# Side-chain swaps in a minibinder against an AtuA-like ferredoxin-fold protein

The target is the AtuA-like ferredoxin-fold domain-containing protein from Adineta steineri, possibly a single domain of it.

Target sequence: MNFRQLAKGHKFGPTIKVPVDTVILGRSGDKGGNVNLGLFVHEADEYEWFRSYFTRERLQQLIGDDWKKSYFIERVEMPHIYAIHYVVYGILGRGVSSSIILDNLGKGFADYIRSKYIDIPEKFVRRYDGKTYDN

Starting binder sequence: EDEDIRIIKILIFKDPFDGPTSLFDFLIYILNFVDGILEIEGGLSERIRKLFLKVLNDLKEYIKDNFDEEEAEIFSKKIERIIKKHFGDEE

All structures and binding outcomes in this note are computational predictions, not measurements.

Design 1. The D2->E, F13->L variant is predicted to be detrimental to binding relative to the starting sequence, which remains the parent. Binder D2, near the N-terminus, sits close to the like-charged target E43, and glutamate keeps that charge. Binder F13, in helix 1, packs against target G38, F40 and A83, a surface that leucine may cover less fully. The variant has no reliable pose in which to check this.

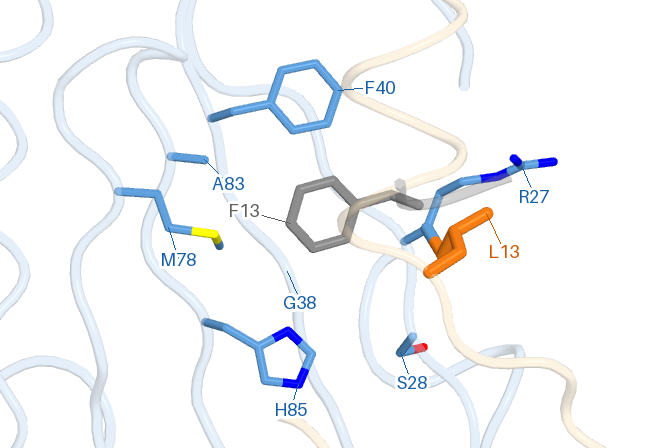
Binder F13->L near target G38, F40 and A83, with the old side chain gray, the new one orange and target residues blue. Here and below, any dashes link polar atoms that lie close in one sampled model; the discussion ignores those that don't recur across predictions.

Design 2. D2->L with L51->K, versus the parent sequence: predicted binding is much weaker. Leucine removes the like charge near target E43, but binder L51, in helix 3, rests on target I81, and lysine brings a charge to that nonpolar contact. This is a plausible cost, although the variant cannot be placed with confidence.

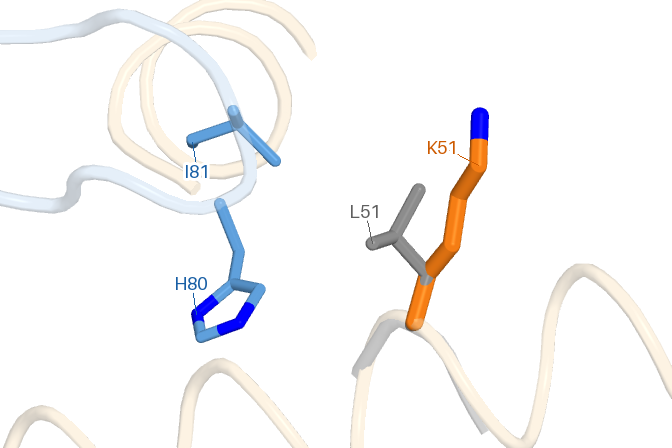
Binder L51->K, overlaid on the parent pose, beside target H80 and I81.

Design 3. Compared with the parent sequence, the D2->E, K54->Y variant ranks lower for predicted binding. Binder K54, in helix 3, lies against target H80, where a rigid tyrosine ring may fit less easily than a flexible chain. The binding mode is uncertain, and since D2->E also appears in design 1, it could contribute to both declines.

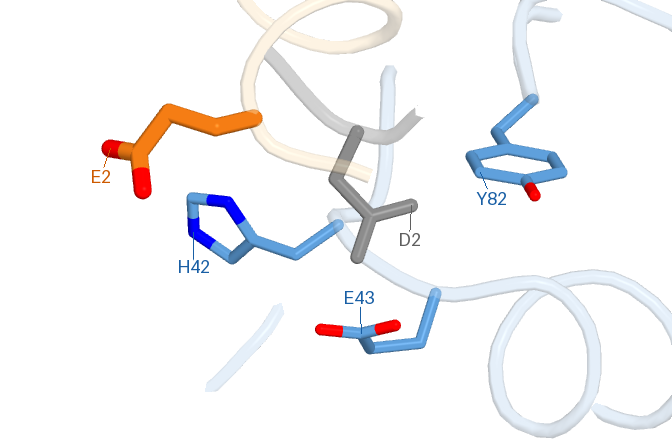
Binder D2->E, overlaid on the parent pose, near target H42, E43 and Y82.

Design 4. The predicted verdict on F17->W with D58->L is strongly detrimental. Binder F17, in the loop after helix 1, packs against target S28, G29, N36 and H85, where tryptophan needs more room. Binder D58, in helix 3, touches target M78, P79 and H80 and hydrogen-bonds to H80 and its backbone. Leucine cannot make those bonds, and no dependable pose emerges.

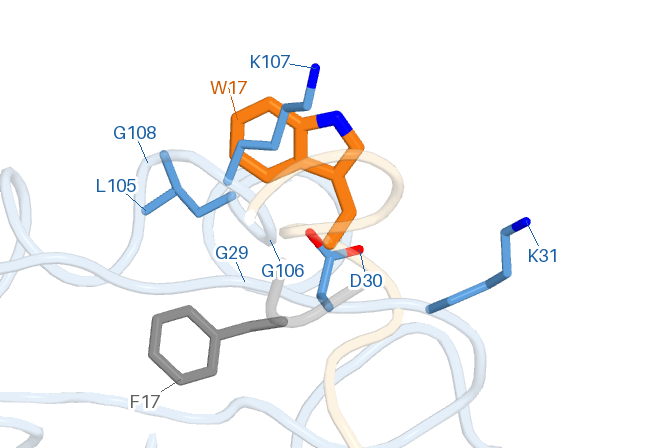
Binder F17->W, overlaid on the parent pose, near target G29, D30, K31 and K107.

Design 5. F17->M with F26->L is predicted to bind much more weakly than the parent sequence. Binder F26, in helix 2, packs against target M78 and H85, so both original rings meet the same histidine. The replacements are hydrophobic but lack flat aromatic faces. With the complex unresolved, the result only suggests that hydrophobicity is not enough at one or both positions.

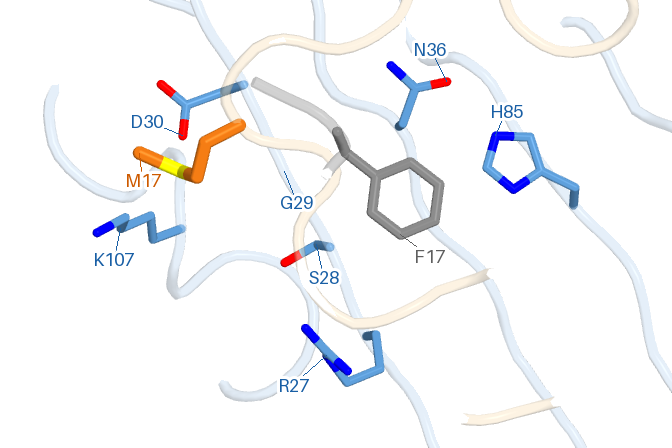
Binder F17->M, overlaid on the parent pose, near target S28, G29, N36 and H85.

Design 6. Set against the parent sequence, the F17->R, F26->Q variant ranks far lower for predicted binding. The same two binder rings around target H85 become a charged chain and a polar amide. Burying either costs favorable interactions with water, which may explain why the model finds no convincing placement.

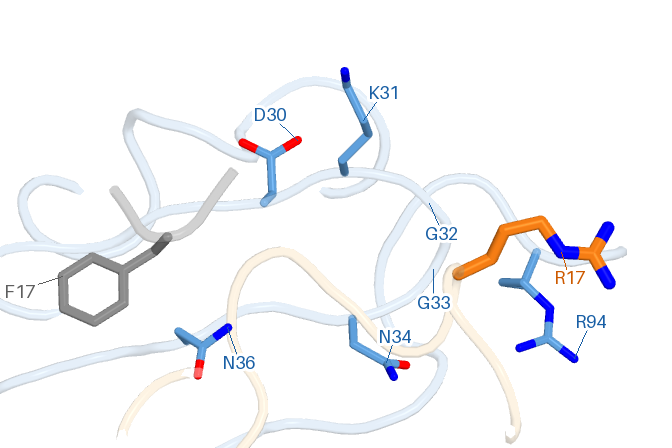
Binder F17->R, overlaid on the parent pose, near target D30, K31, N34 and N36.

Design 7. The F17->Y, D58->Q variant is judged strongly detrimental to predicted binding. Tyrosine keeps the ring at binder position 17 but adds a hydroxyl that needs space and a partner. Glutamine can still hydrogen-bond, but it is longer than binder D58 and uncharged, so it may miss target H80. Without a trustworthy pose, these possibilities cannot be separated.

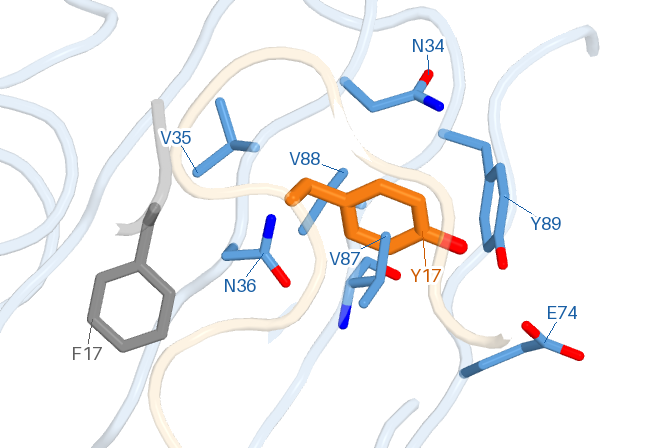
Binder F17->Y, overlaid on the parent pose, near target N34, N36, V87 and Y89.

Design 8. K9->E with P20->G, versus the parent sequence: computed binding is much weaker. Binder K9, in helix 1, lies along target F40 and I81 and hydrogen-bonds to the V41 backbone. Glutamate is shorter and cannot donate that bond. Binder P20 only grazes target K31, but glycine may loosen its loop. The new contacts are undetermined.

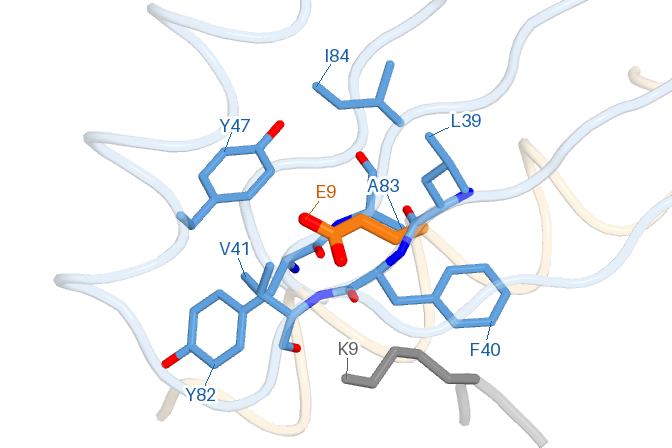
Binder K9->E, overlaid on the parent pose, near target F40, V41 and Y82.

Design 9. Compared with the parent sequence, the F13->Y, F26->Y variant ranks far lower for predicted binding. Each swap adds one hydroxyl, to the binder ring on target G38, F40 and A83 and to the ring on target M78 and H85. Either hydroxyl might be crowded or left unpaired, but the pose is too uncertain to say which.

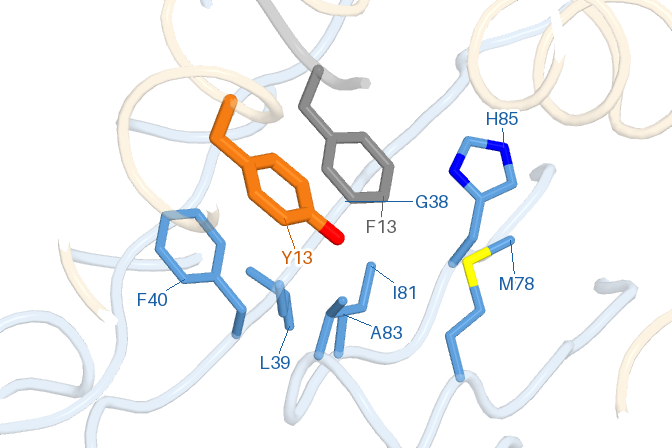
Binder F13->Y near target G38, F40, A83 and H85.

Design 10. The predicted verdict on I12->Y with F13->I is strongly detrimental. Binder I12, in helix 1, just brushes target I81, and tyrosine adds bulk there. Next to it, isoleucine replaces the ring lying on target G38 and F40. No reliable complex is modelled, though the decline agrees with design 1 in suggesting that binder position 13 needs a ring.

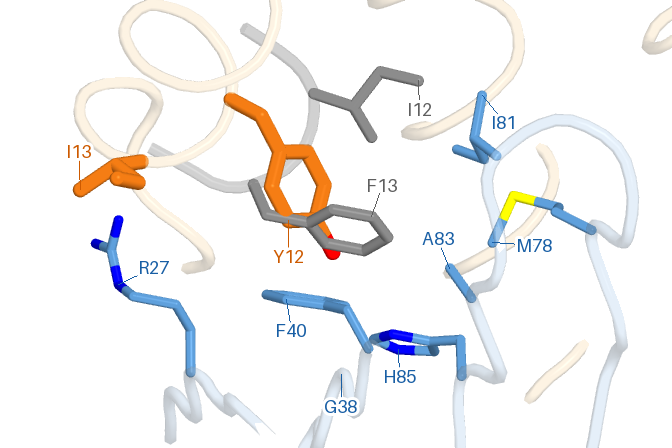
Binder F13->I and I12->Y, overlaid on the parent pose, near target G38, F40 and I81.

Design 11. F13->V with T21->S is expected to bind much more weakly than the parent sequence. Valine probably falls short of the target surface that binder F13 covers. Binder T21, in the loop, hydrogen-bonds to target N34 through its backbone and both packs against and bonds to N36. Serine keeps the hydroxyl but loses a methyl group. The variant's position on the target is unclear.

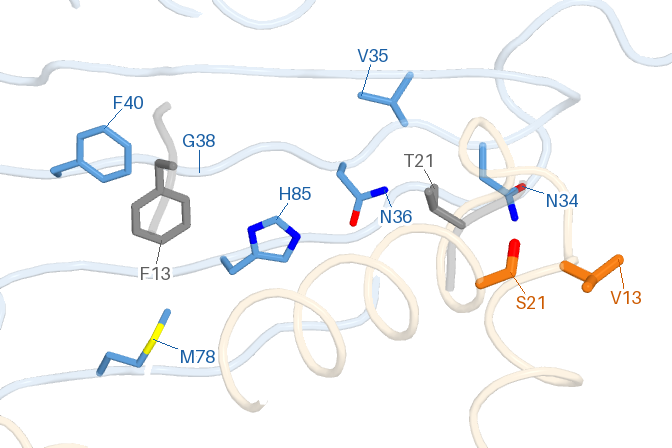
Binder F13->V and T21->S, overlaid on the parent pose, near target N34, N36, G38 and F40.

Design 12. Set against the parent sequence, the D58->P, Y62->L variant ranks far lower for predicted binding. Proline forfeits the side-chain bonding to target H80 and may kink helix 3. One turn along, binder Y62 packs against target R75 and V76 and hydrogen-bonds to the R75 backbone, which leucine's side chain cannot do. Both anchors may be lost, although the pose is in doubt.

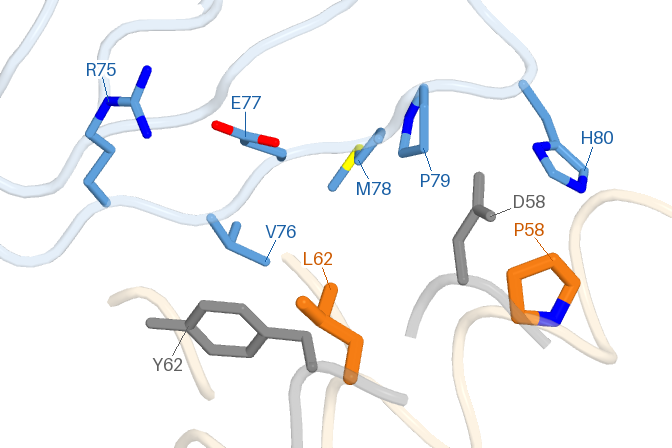
Binder D58->P and Y62->L near target R75, V76, P79 and H80.

Design 13. The F13->Y, K54->L variant is predicted to be strongly beneficial and becomes the parent sequence. Binder Y13 keeps the packing on target G38 and F40, trades A83 for R27 and H85, and hydrogen-bonds to H85. Binder L54 rests on target H80 as lysine did, without the charge, and binder D15 gains a salt bridge to target R27. The hydroxyl thus finds a partner, which points to F26->Y as the liability in design 9. Neither swap is tested alone, however, so the credit belongs to the pair.

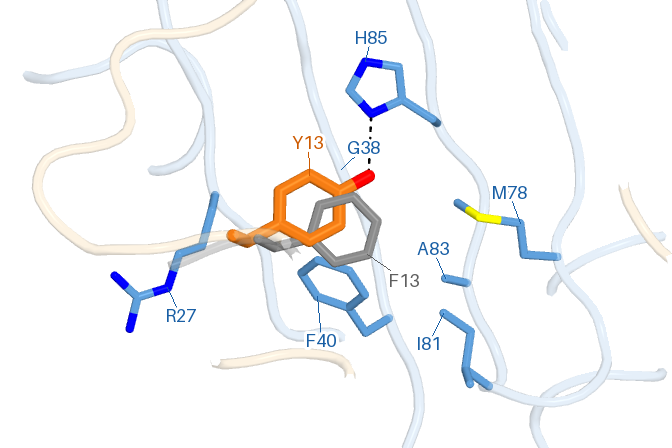
Binder F13->Y near target R27, G38, F40 and H85.

Design 14. I12->W with L23->S, versus the new parent sequence: predicted binding is much weaker. Binder L23, in helix 2, packs against target E74, V76 and V87, and its backbone hydrogen-bonds to Y89. Serine probably leaves that patch uncovered, while tryptophan may crowd the glancing contact between binder position 12 and target I81. The model settles on no credible arrangement.

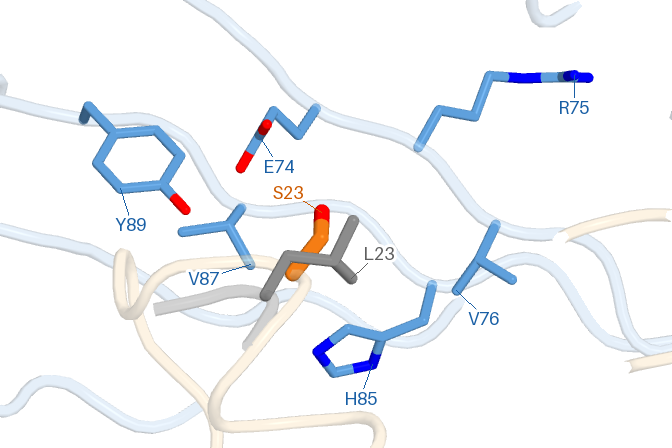
Binder L23->S, overlaid on the parent pose, near target E74, V76, V87 and Y89.

Design 15. Compared with the parent sequence, the F17->S, S22->L variant ranks far lower for predicted binding. Serine is too small to replace the binder ring on target S28, G29, N36 and H85. Binder S22, just before helix 2, touches target Y89, and leucine adds bulk to that junction. Lost ring packing is a plausible cause, but no secure pose confirms it.

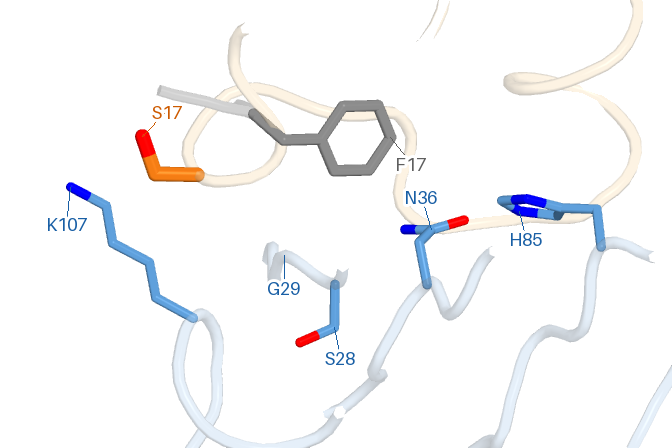
Binder F17->S near target S28, G29, N36 and H85.

Design 16. The predicted verdict on I5->H with T21->V is strongly detrimental. Binder I5, in helix 1, packs against target I81 and Y82, a hydrophobic surface that may suit histidine poorly. In this parent, binder T21 touches target K31 and bonds to N34 through its backbone. Valine could preserve both, so those contacts suggest no clear penalty. The variant's own contacts remain unknown.

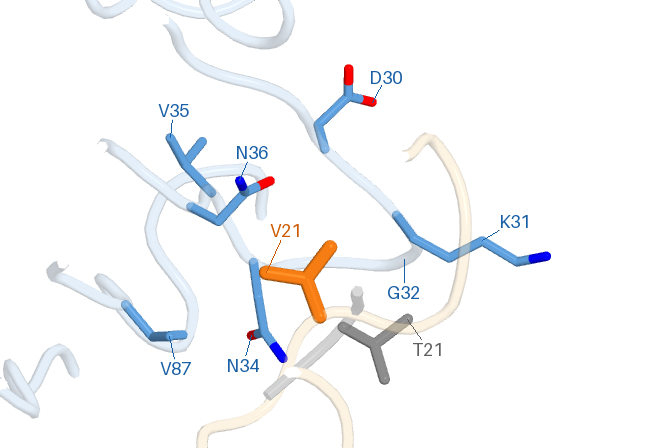
Binder T21->V near target K31, N34 and N36.

Design 17. K14->E with L54->F is predicted to bind much more weakly than the parent sequence. Binder loop position 14 still only skims target R27, and F54 still rests on target H80, so the direct contacts do not explain the decline. Elsewhere, binder D15 loses its salt bridge to target R27, and binder V55 and Y62 lose their packing on target M78 and E77, respectively. Either swap may act indirectly.

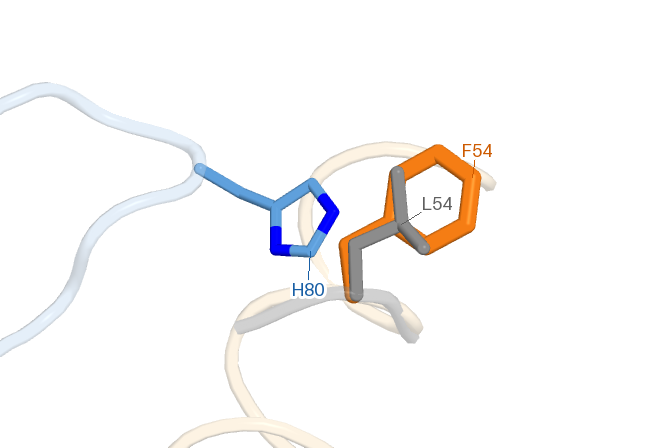
Binder L54->F beside target H80.

Design 18. Set against the parent sequence, the F17->E, F26->M variant ranks far lower for predicted binding. Binder E17 makes no lasting contact, and M26 keeps target V76 but loses M78 and H85. The binder shifts, giving up its I5 packing on target Y82, its Y13 hydrogen bond to target H85 and its D15 salt bridge to target R27. One or both rings therefore seem to hold the wider interface in register.

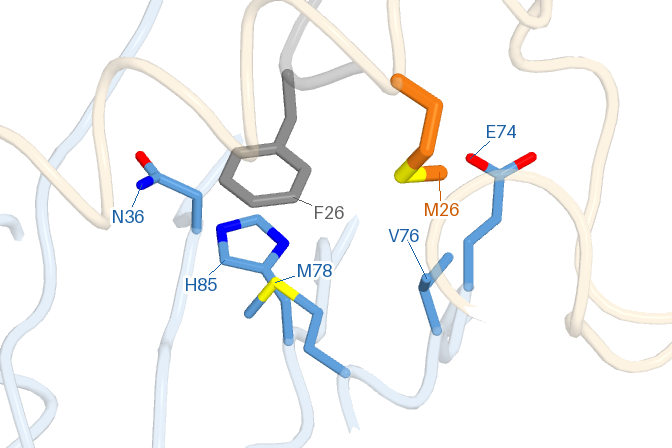
Binder F26->M near target V76, M78 and H85.

Design 19. The K9->R, L23->M variant is predicted to be beneficial and becomes the parent sequence. Binder R9 keeps the F40 packing and V41 backbone hydrogen bond on the target and adds I81, which lysine no longer reaches in the preceding parent. Binder M23 retains leucine's contacts and extends to target R75 and H85. Binder F26 loses target V76, and binder D58 loses target M78 and its bond to the H80 backbone. The longer side chains appear to outweigh these losses, though their separate contributions are unknown.

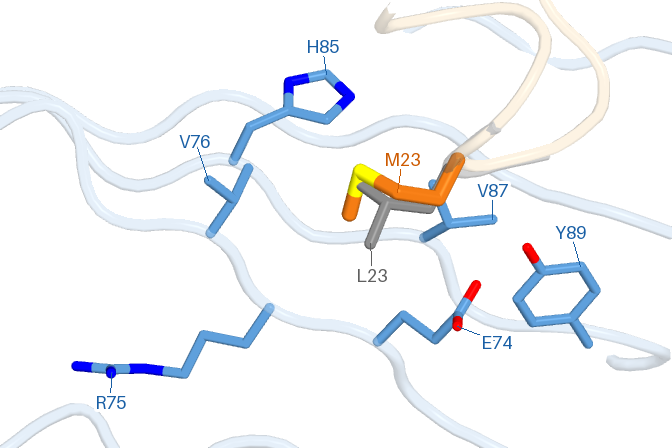
Binder L23->M near target E74, R75, V76, H85, V87 and Y89.

Design 19 is the best overall. It carries K9->R, F13->Y, L23->M and K54->L, has a confidently modelled interface, and ranks far above the starting sequence for predicted binding.

Final binder sequence: EDEDIRIIRILIYKDPFDGPTSMFDFLIYILNFVDGILEIEGGLSERIRKLFLLVLNDLKEYIKDNFDEEEAEIFSKKIERIIKKHFGDEE

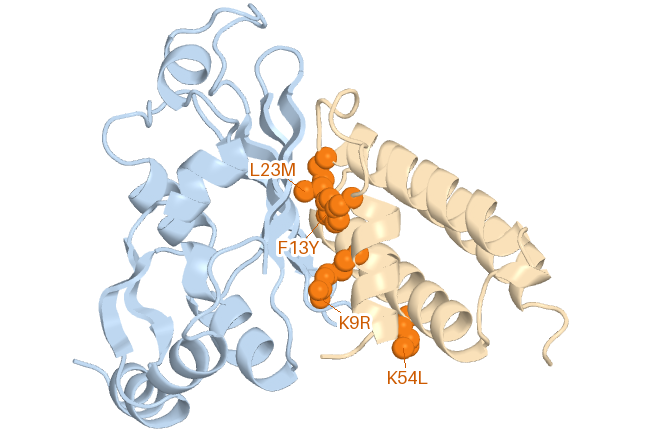
The whole final complex, with the target pale blue, the binder pale orange and side chains that differ from the start as orange spheres.

The predictions favor a binder that surrounds target H85 on the strand surface. That means tyrosine at binder position 13, which covers target G38 and F40 and hydrogen-bonds to H85, and phenylalanine at 17 and 26. A long, flexible hydrophobe such as methionine at binder position 23 suits the target patch from E74 to V76 and V87. Between these positions, the backbone of binder residues 20, 21 and 23 bonds to target N36, N34 and Y89, respectively.

Along the target loop from P79 to Y82 and the adjoining M78, the predictions favor aliphatic residues at binder positions 5, 8, 54, 55 and 59, with aspartate at 58 to bond to target H80. Binder position 9 suits a long hydrogen-bond donor that reaches the target V41 backbone, and tyrosine at 62 covers target V76.

The predictions disfavor replacing binder F17, F26 or D58, removing the ring at 13, placing aromatics at 12 or 54, shortening 23, or introducing glutamate at 9 or lysine at 51. Because every swap is tested in a pair, each of these preferences is an inference.